# Design review: a minibinder against an Alteromonadales AMP-binding protein

The binder covers a largely hydrophobic surface on an AMP-binding protein from Alteromonadales, formed by helices and neighboring strands and loops, with charged side chains around it.

Target sequence: GQSLTYKELDRRANQLAHYLRNIHGVGPDKLVGVCLERGFEMVISIMGILKAGGAYVPLDPSYPGSRLAYMVKDACMDTVLTVSSVSSRLPEGEFTQVLLDELTLLDGYSEASPKVIDTAVTSDNLAYVIYTSGSTGQPKGVMVEH

Starting binder, 71 residues: MSEFEEIINKQHQMIGNEEDLEKIGIDPIEISKEMIRIYKEMAENEKDEERKRFFELMAEKFEEKLKELEQ

Every structure and binding outcome here comes from prediction, and none is measured.

At the start, binder Met14 and Ile15 in helix 1 lie against target Met42, Val43, Ile46 and their neighbors. Binder helix 3 runs past target Tyr6, Leu50 and Lys51. Salt bridges join binder Asp20 to target Arg38 and binder Glu34 to target Lys51. Each variant mutates the binder's running best, initially this starting design, and is compared with it.

## Ile7→Val and Gly25→Ser

The predicted effect on binding is strongly unfavorable. Binder Ile7 originally rests on target Ile130 and Ser133, while loop residue Gly25 grazes target Gln2 and Thr5. The variant has no reliable placement, so lost packing cannot be distinguished from a disturbed loop.

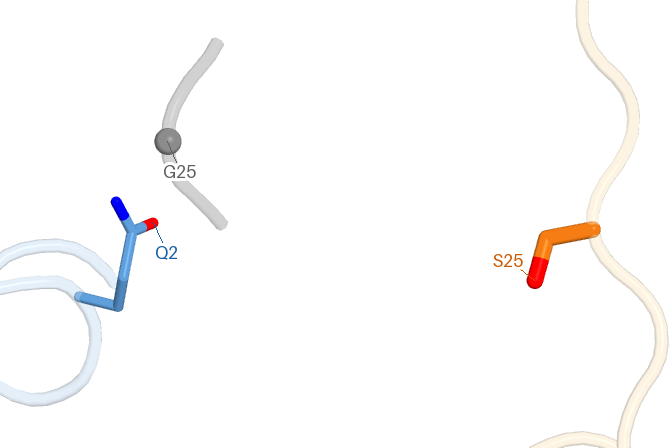
Gly25→Ser overlaid on the earlier pose near target Gln2, with the old residue gray, the new orange and the target blue. These views use one predicted model apiece and draw its polar contacts as dashes; only those that persist from model to model count as bonds in the text.

## Glu3→Tyr and Arg51→Tyr

Modelled binding after these mutations is far weaker. Binder Glu3 has no stable partner, whereas Arg51 lies against target Ser123 and Leu126. A rigid ring may fit poorly there, but no dependable complex emerges to implicate either tyrosine.

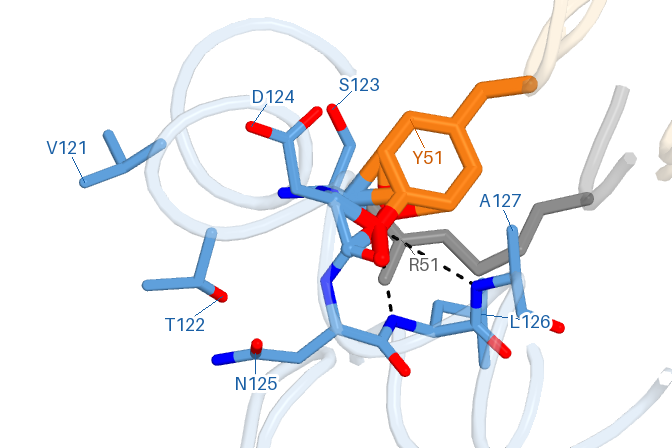
Arg51→Tyr beside target Val121 through Ala127.

## Glu46→Phe

This mutation leaves predicted affinity about as it is. The glutamate has no consistent contact, while phenylalanine reaches target Pro28 and Thr119. Extra hydrophobic packing from this loop apparently adds little, and it is not kept.

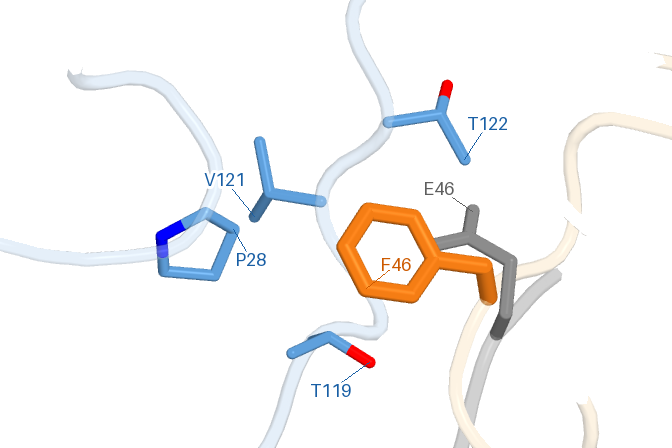
Glu46→Phe with target Pro28 and Thr119.

## Gly25→Gln and Tyr39→Val

This variant is expected to bind far worse. It replaces the flexible loop glycine and removes the binder ring that covers target Leu50. Either change could explain why it cannot be docked with confidence.

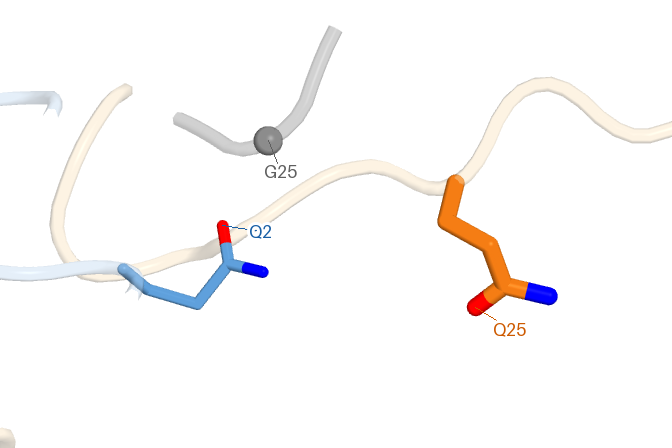
Gly25→Gln overlaid on the earlier pose near target Gln2.

## Ile15→Ser and Met35→Val

The computed effect is highly unfavorable, with no trustworthy binding position. Binder Ile15 originally contacts target Val43, Ile46 and Met47, and binder Met35 meets target Leu50. Polar serine and short valine probably cover this greasy surface poorly, though their effects are not separated.

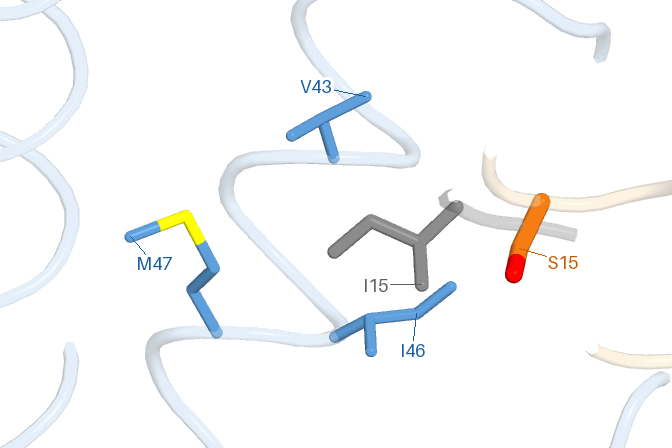
Ile15→Ser overlaid on the earlier pose against target Val43, Ile46 and Met47.

## Glu30→Gln and Ile38→Met

Predicted binding after this pair is much weaker. Binder residue 30 stays on target Tyr6, while residue 38 trades target Lys51 for Met47 and Leu50. Binder Ile15 also loses target Ile46 and Met47, suggesting a cost that spreads to helix 1.

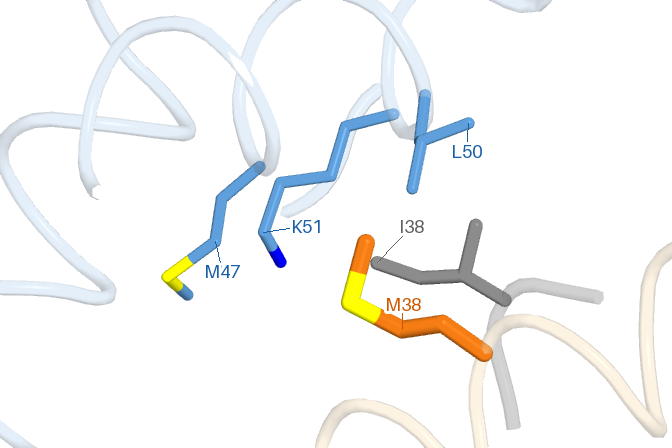
Ile38→Met with target Met47, Leu50 and Lys51.

## Glu34→Arg

This charge reversal lowers predicted affinity. Binder Glu34 pairs with target Lys51 but sits near the like-charged target Asp10. Arginine bridges to that aspartate instead and touches target Tyr6, and the binder shifts. The original pairing may be worth more than relief from the repulsion.

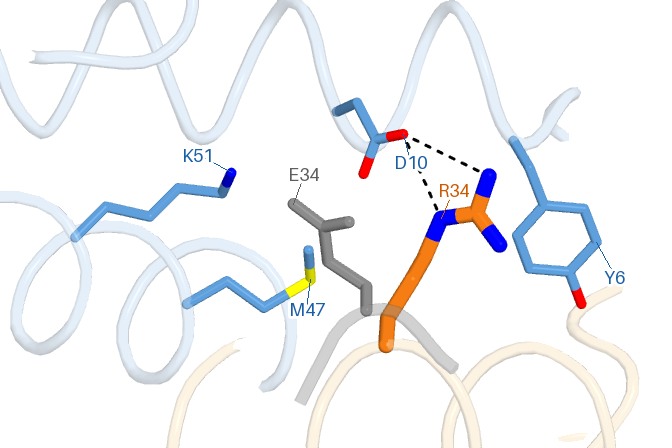
Glu34→Arg among target Tyr6, Asp10 and Lys51.

## Tyr39→Lys

The lysine variant is predicted to bind far worse and finds no convincing placement. Binder Tyr39 lies on target Leu50, so the likely cost is exchanging a broad aromatic face for a charge beside nonpolar surface.

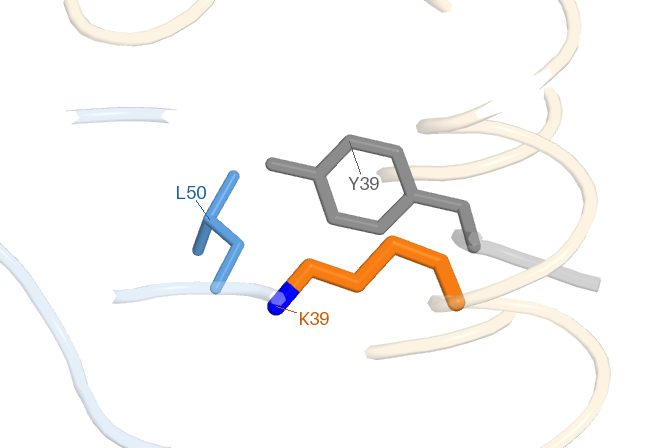
Tyr39→Lys beside target Leu50.

## Ile38→Val

The modelled effect is sharply unfavorable. One carbon shorter, valine touches target Leu50 in place of Lys51. Reaching that lysine, whose hydrocarbon stem offers a packing surface, may matter here.

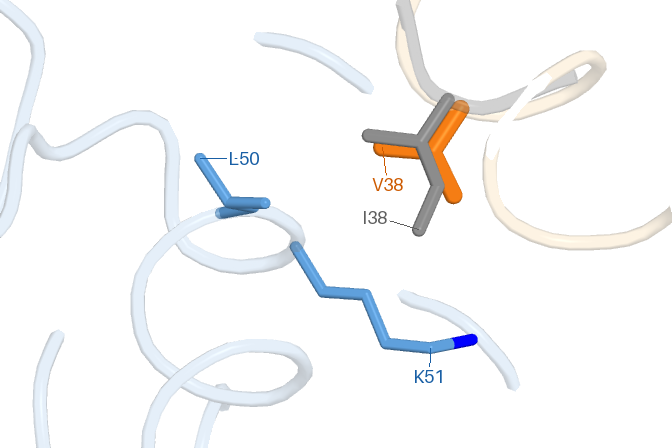
Ile38→Val with target Leu50 and Lys51.

## Ile31→Val and Arg51→Leu

Computed binding is far weaker with this pair. Binder residue 31 keeps target Tyr6, while residue 51 moves from target Ser123 and Leu126 to Val121. Binder Glu41 loses target Val116. These modest changes do not readily explain so large a drop.

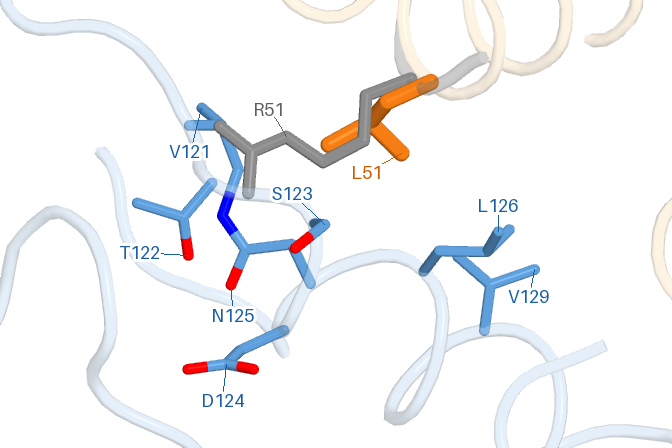
Arg51→Leu near target Val121, Ser123 and Leu126.

## Ile38→Leu and Arg51→Gln

Together these improve predicted affinity, and both enter the running best. Binder Leu38 retains target Lys51 and adds Met47 and Leu50. Binder Gln51 gives up the arginine's packing and only brushes target Ala55 and Ala127. The binder shifts, and its Ile24 forms a backbone hydrogen bond with target Leu4. Broader coverage by leucine is a plausible cause, but neither mutation is tested alone.

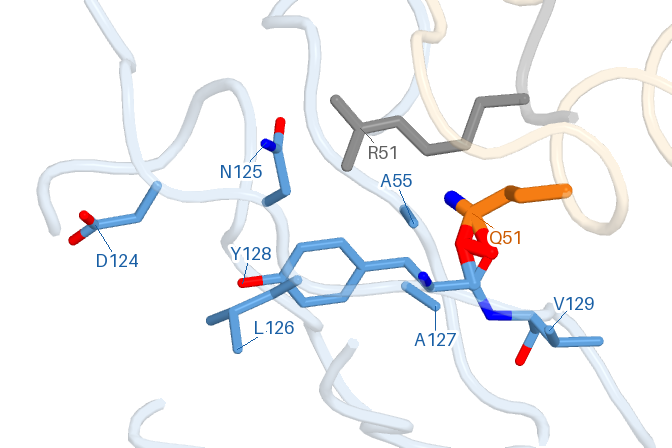
Arg51→Gln near target Ala55, Leu126 and Ala127.

## Gln11→His and Gln13→Glu

This variant is expected to bind much worse. Binder His11 preserves the hydrogen bond to target Tyr56 and adds packing against Pro58 and Ile130. Binder residue 13 goes from skimming target Arg38 to a backbone hydrogen bond with it. The binder also moves off target Leu4, but the contacts offer no clear explanation.

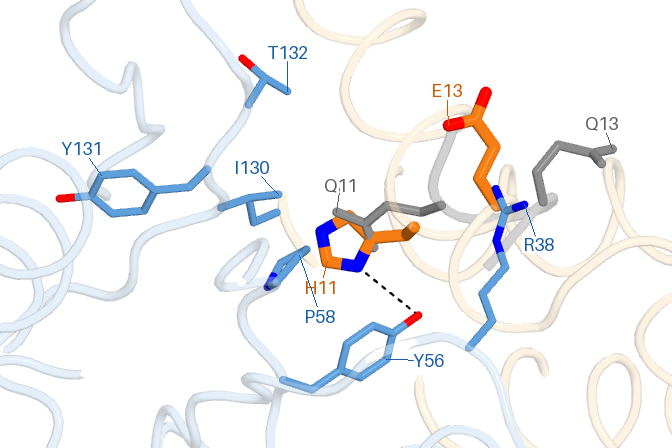
Gln11→His and Gln13→Glu with target Arg38, Tyr56, Pro58 and Ile130.

## Glu30→Ile

Predicted affinity is essentially unchanged, and the mutation is not kept. Isoleucine holds target Tyr6 and adds Gln2, while the shifted binder releases target Leu4. Gains may offset losses, or these contacts may simply count for little.

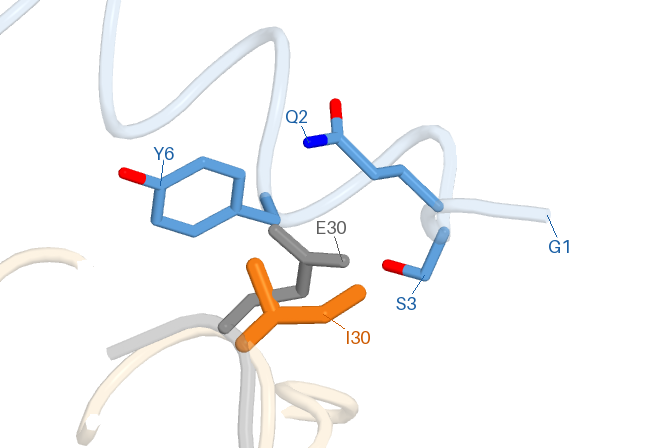
Glu30→Ile beside target Gln2 and Tyr6.

## Leu21→Lys

Modelled binding after this mutation is far weaker, and the binder sits differently. Binder Leu21 only grazes target Val43, and lysine only grazes target Arg67. The leucine may support the binder's own fold, a job poorly suited to a charged residue.

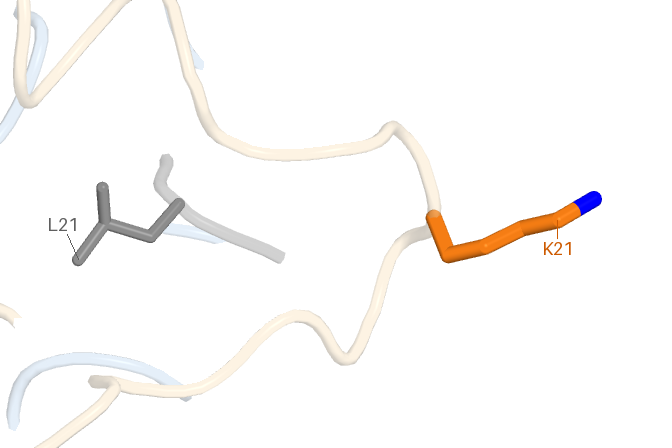
Leu21→Lys with the old binder overlaid on the new pose and no target residue near enough to draw.

## Glu3→Gln and Ile26→Gln

This pair greatly weakens predicted affinity and leaves the placement uncertain. In the running best, binder Glu3 forms a salt bridge with target Lys140, and binder Ile26 nestles against target Leu4, Tyr6 and Leu9. Glutamine supplies neither the charge nor the hydrophobic surface, so either loss could be responsible.

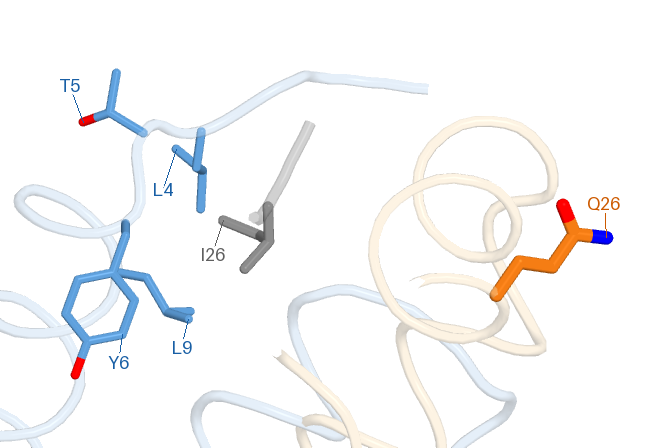
Ile26→Gln overlaid on the earlier pose near target Leu4, Tyr6 and Leu9.

## Met42→Asn

This variant is predicted to bind better and becomes the running best. Binder Met42 touches target Leu50 and Gly53, whereas asparagine both packs against that leucine and hydrogen-bonds to its backbone. The binder shifts away from target Leu4, bringing its Phe54 onto target Tyr56 and its Phe55 onto target Leu50 and Ala55. The shorter amide probably anchors helix 3 while letting helix 4 approach.

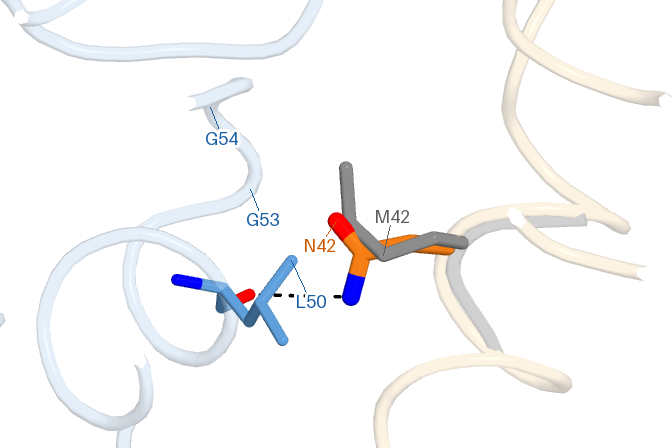
Met42→Asn with target Leu50, Gly53 and Gly54.

## Glu46→Ser

The computed effect is about neutral, so the glutamate stays. Serine replaces a glancing contact with target Pro28 by a hydrogen bond to target Asp29. As with phenylalanine here, a new contact brings no evident benefit, perhaps because the loop is exposed and mobile.

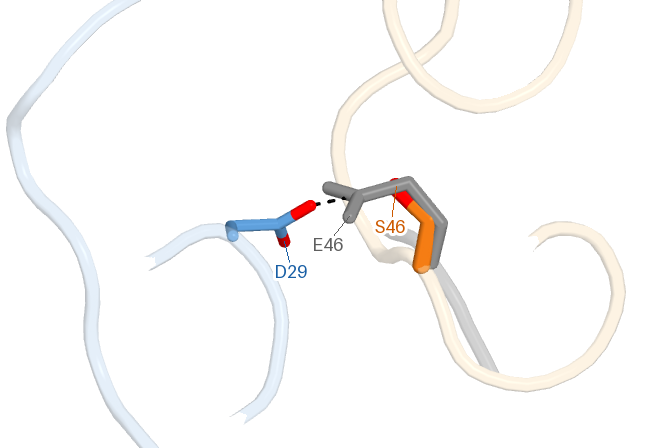
Glu46→Ser near target Asp29, with the old binder overlaid on the new pose.

## Gly25→Leu

Predicted binding after this mutation is far weaker, with no credible complex. Binder Gly25 scarcely meets target Ser3 and Thr5, yet every variant replacing it loses a reliable placement, and this one isolates the position. The loop may need glycine's backbone freedom or lack room for a side chain.

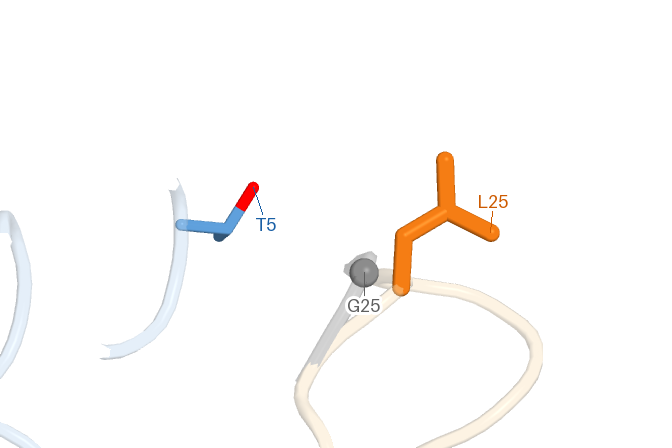
Gly25→Leu overlaid on the earlier pose near target Thr5.

## Ile38→Leu, Met42→Asn and Arg51→Gln combined

The best design carries these three mutations and is predicted to bind far better than the start, with a confidently modelled interface.

Final sequence: MSEFEEIINKQHQMIGNEEDLEKIGIDPIEISKEMIRLYKENAENEKDEEQKRFFELMAEKFEEKLKELEQ

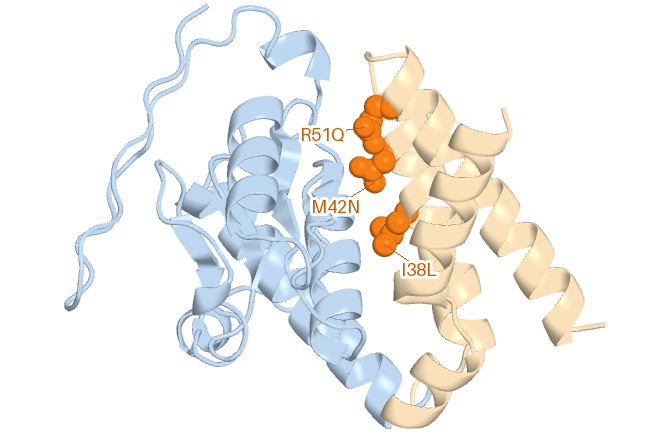
The final complex, with the target pale blue, the binder pale orange and binder Leu38, Asn42 and Gln51 as orange spheres.

## What this target wants

The predictions favor hydrophobic coverage of the target stretch from Phe40 to Lys51. Binder Met14, Ile15, Ile24, Ile26 and Ile31 cover much of it, and Leu38 spans target Met47, Leu50 and Lys51. Binder aromatics Tyr39, Phe54 and Phe55 gather around target Leu50 and Tyr56. Binder Gln51 rests on target Ala55, though its contribution cannot be separated from that of Leu38.

The favored polar residues have defined partners: binder Asn42 with the target Leu50 backbone, binder Gln11 with target Tyr56, and binder Asp20 and Glu34 with target Arg38 and Lys51, respectively.

On the binder, the predictions argue against replacing Gly25, placing lysine at 21 or 39, shortening 38 to valine, or reversing the charge at 34. Positions 30 and 46 tolerate the single mutations tried, but their added contacts bring no predicted gain.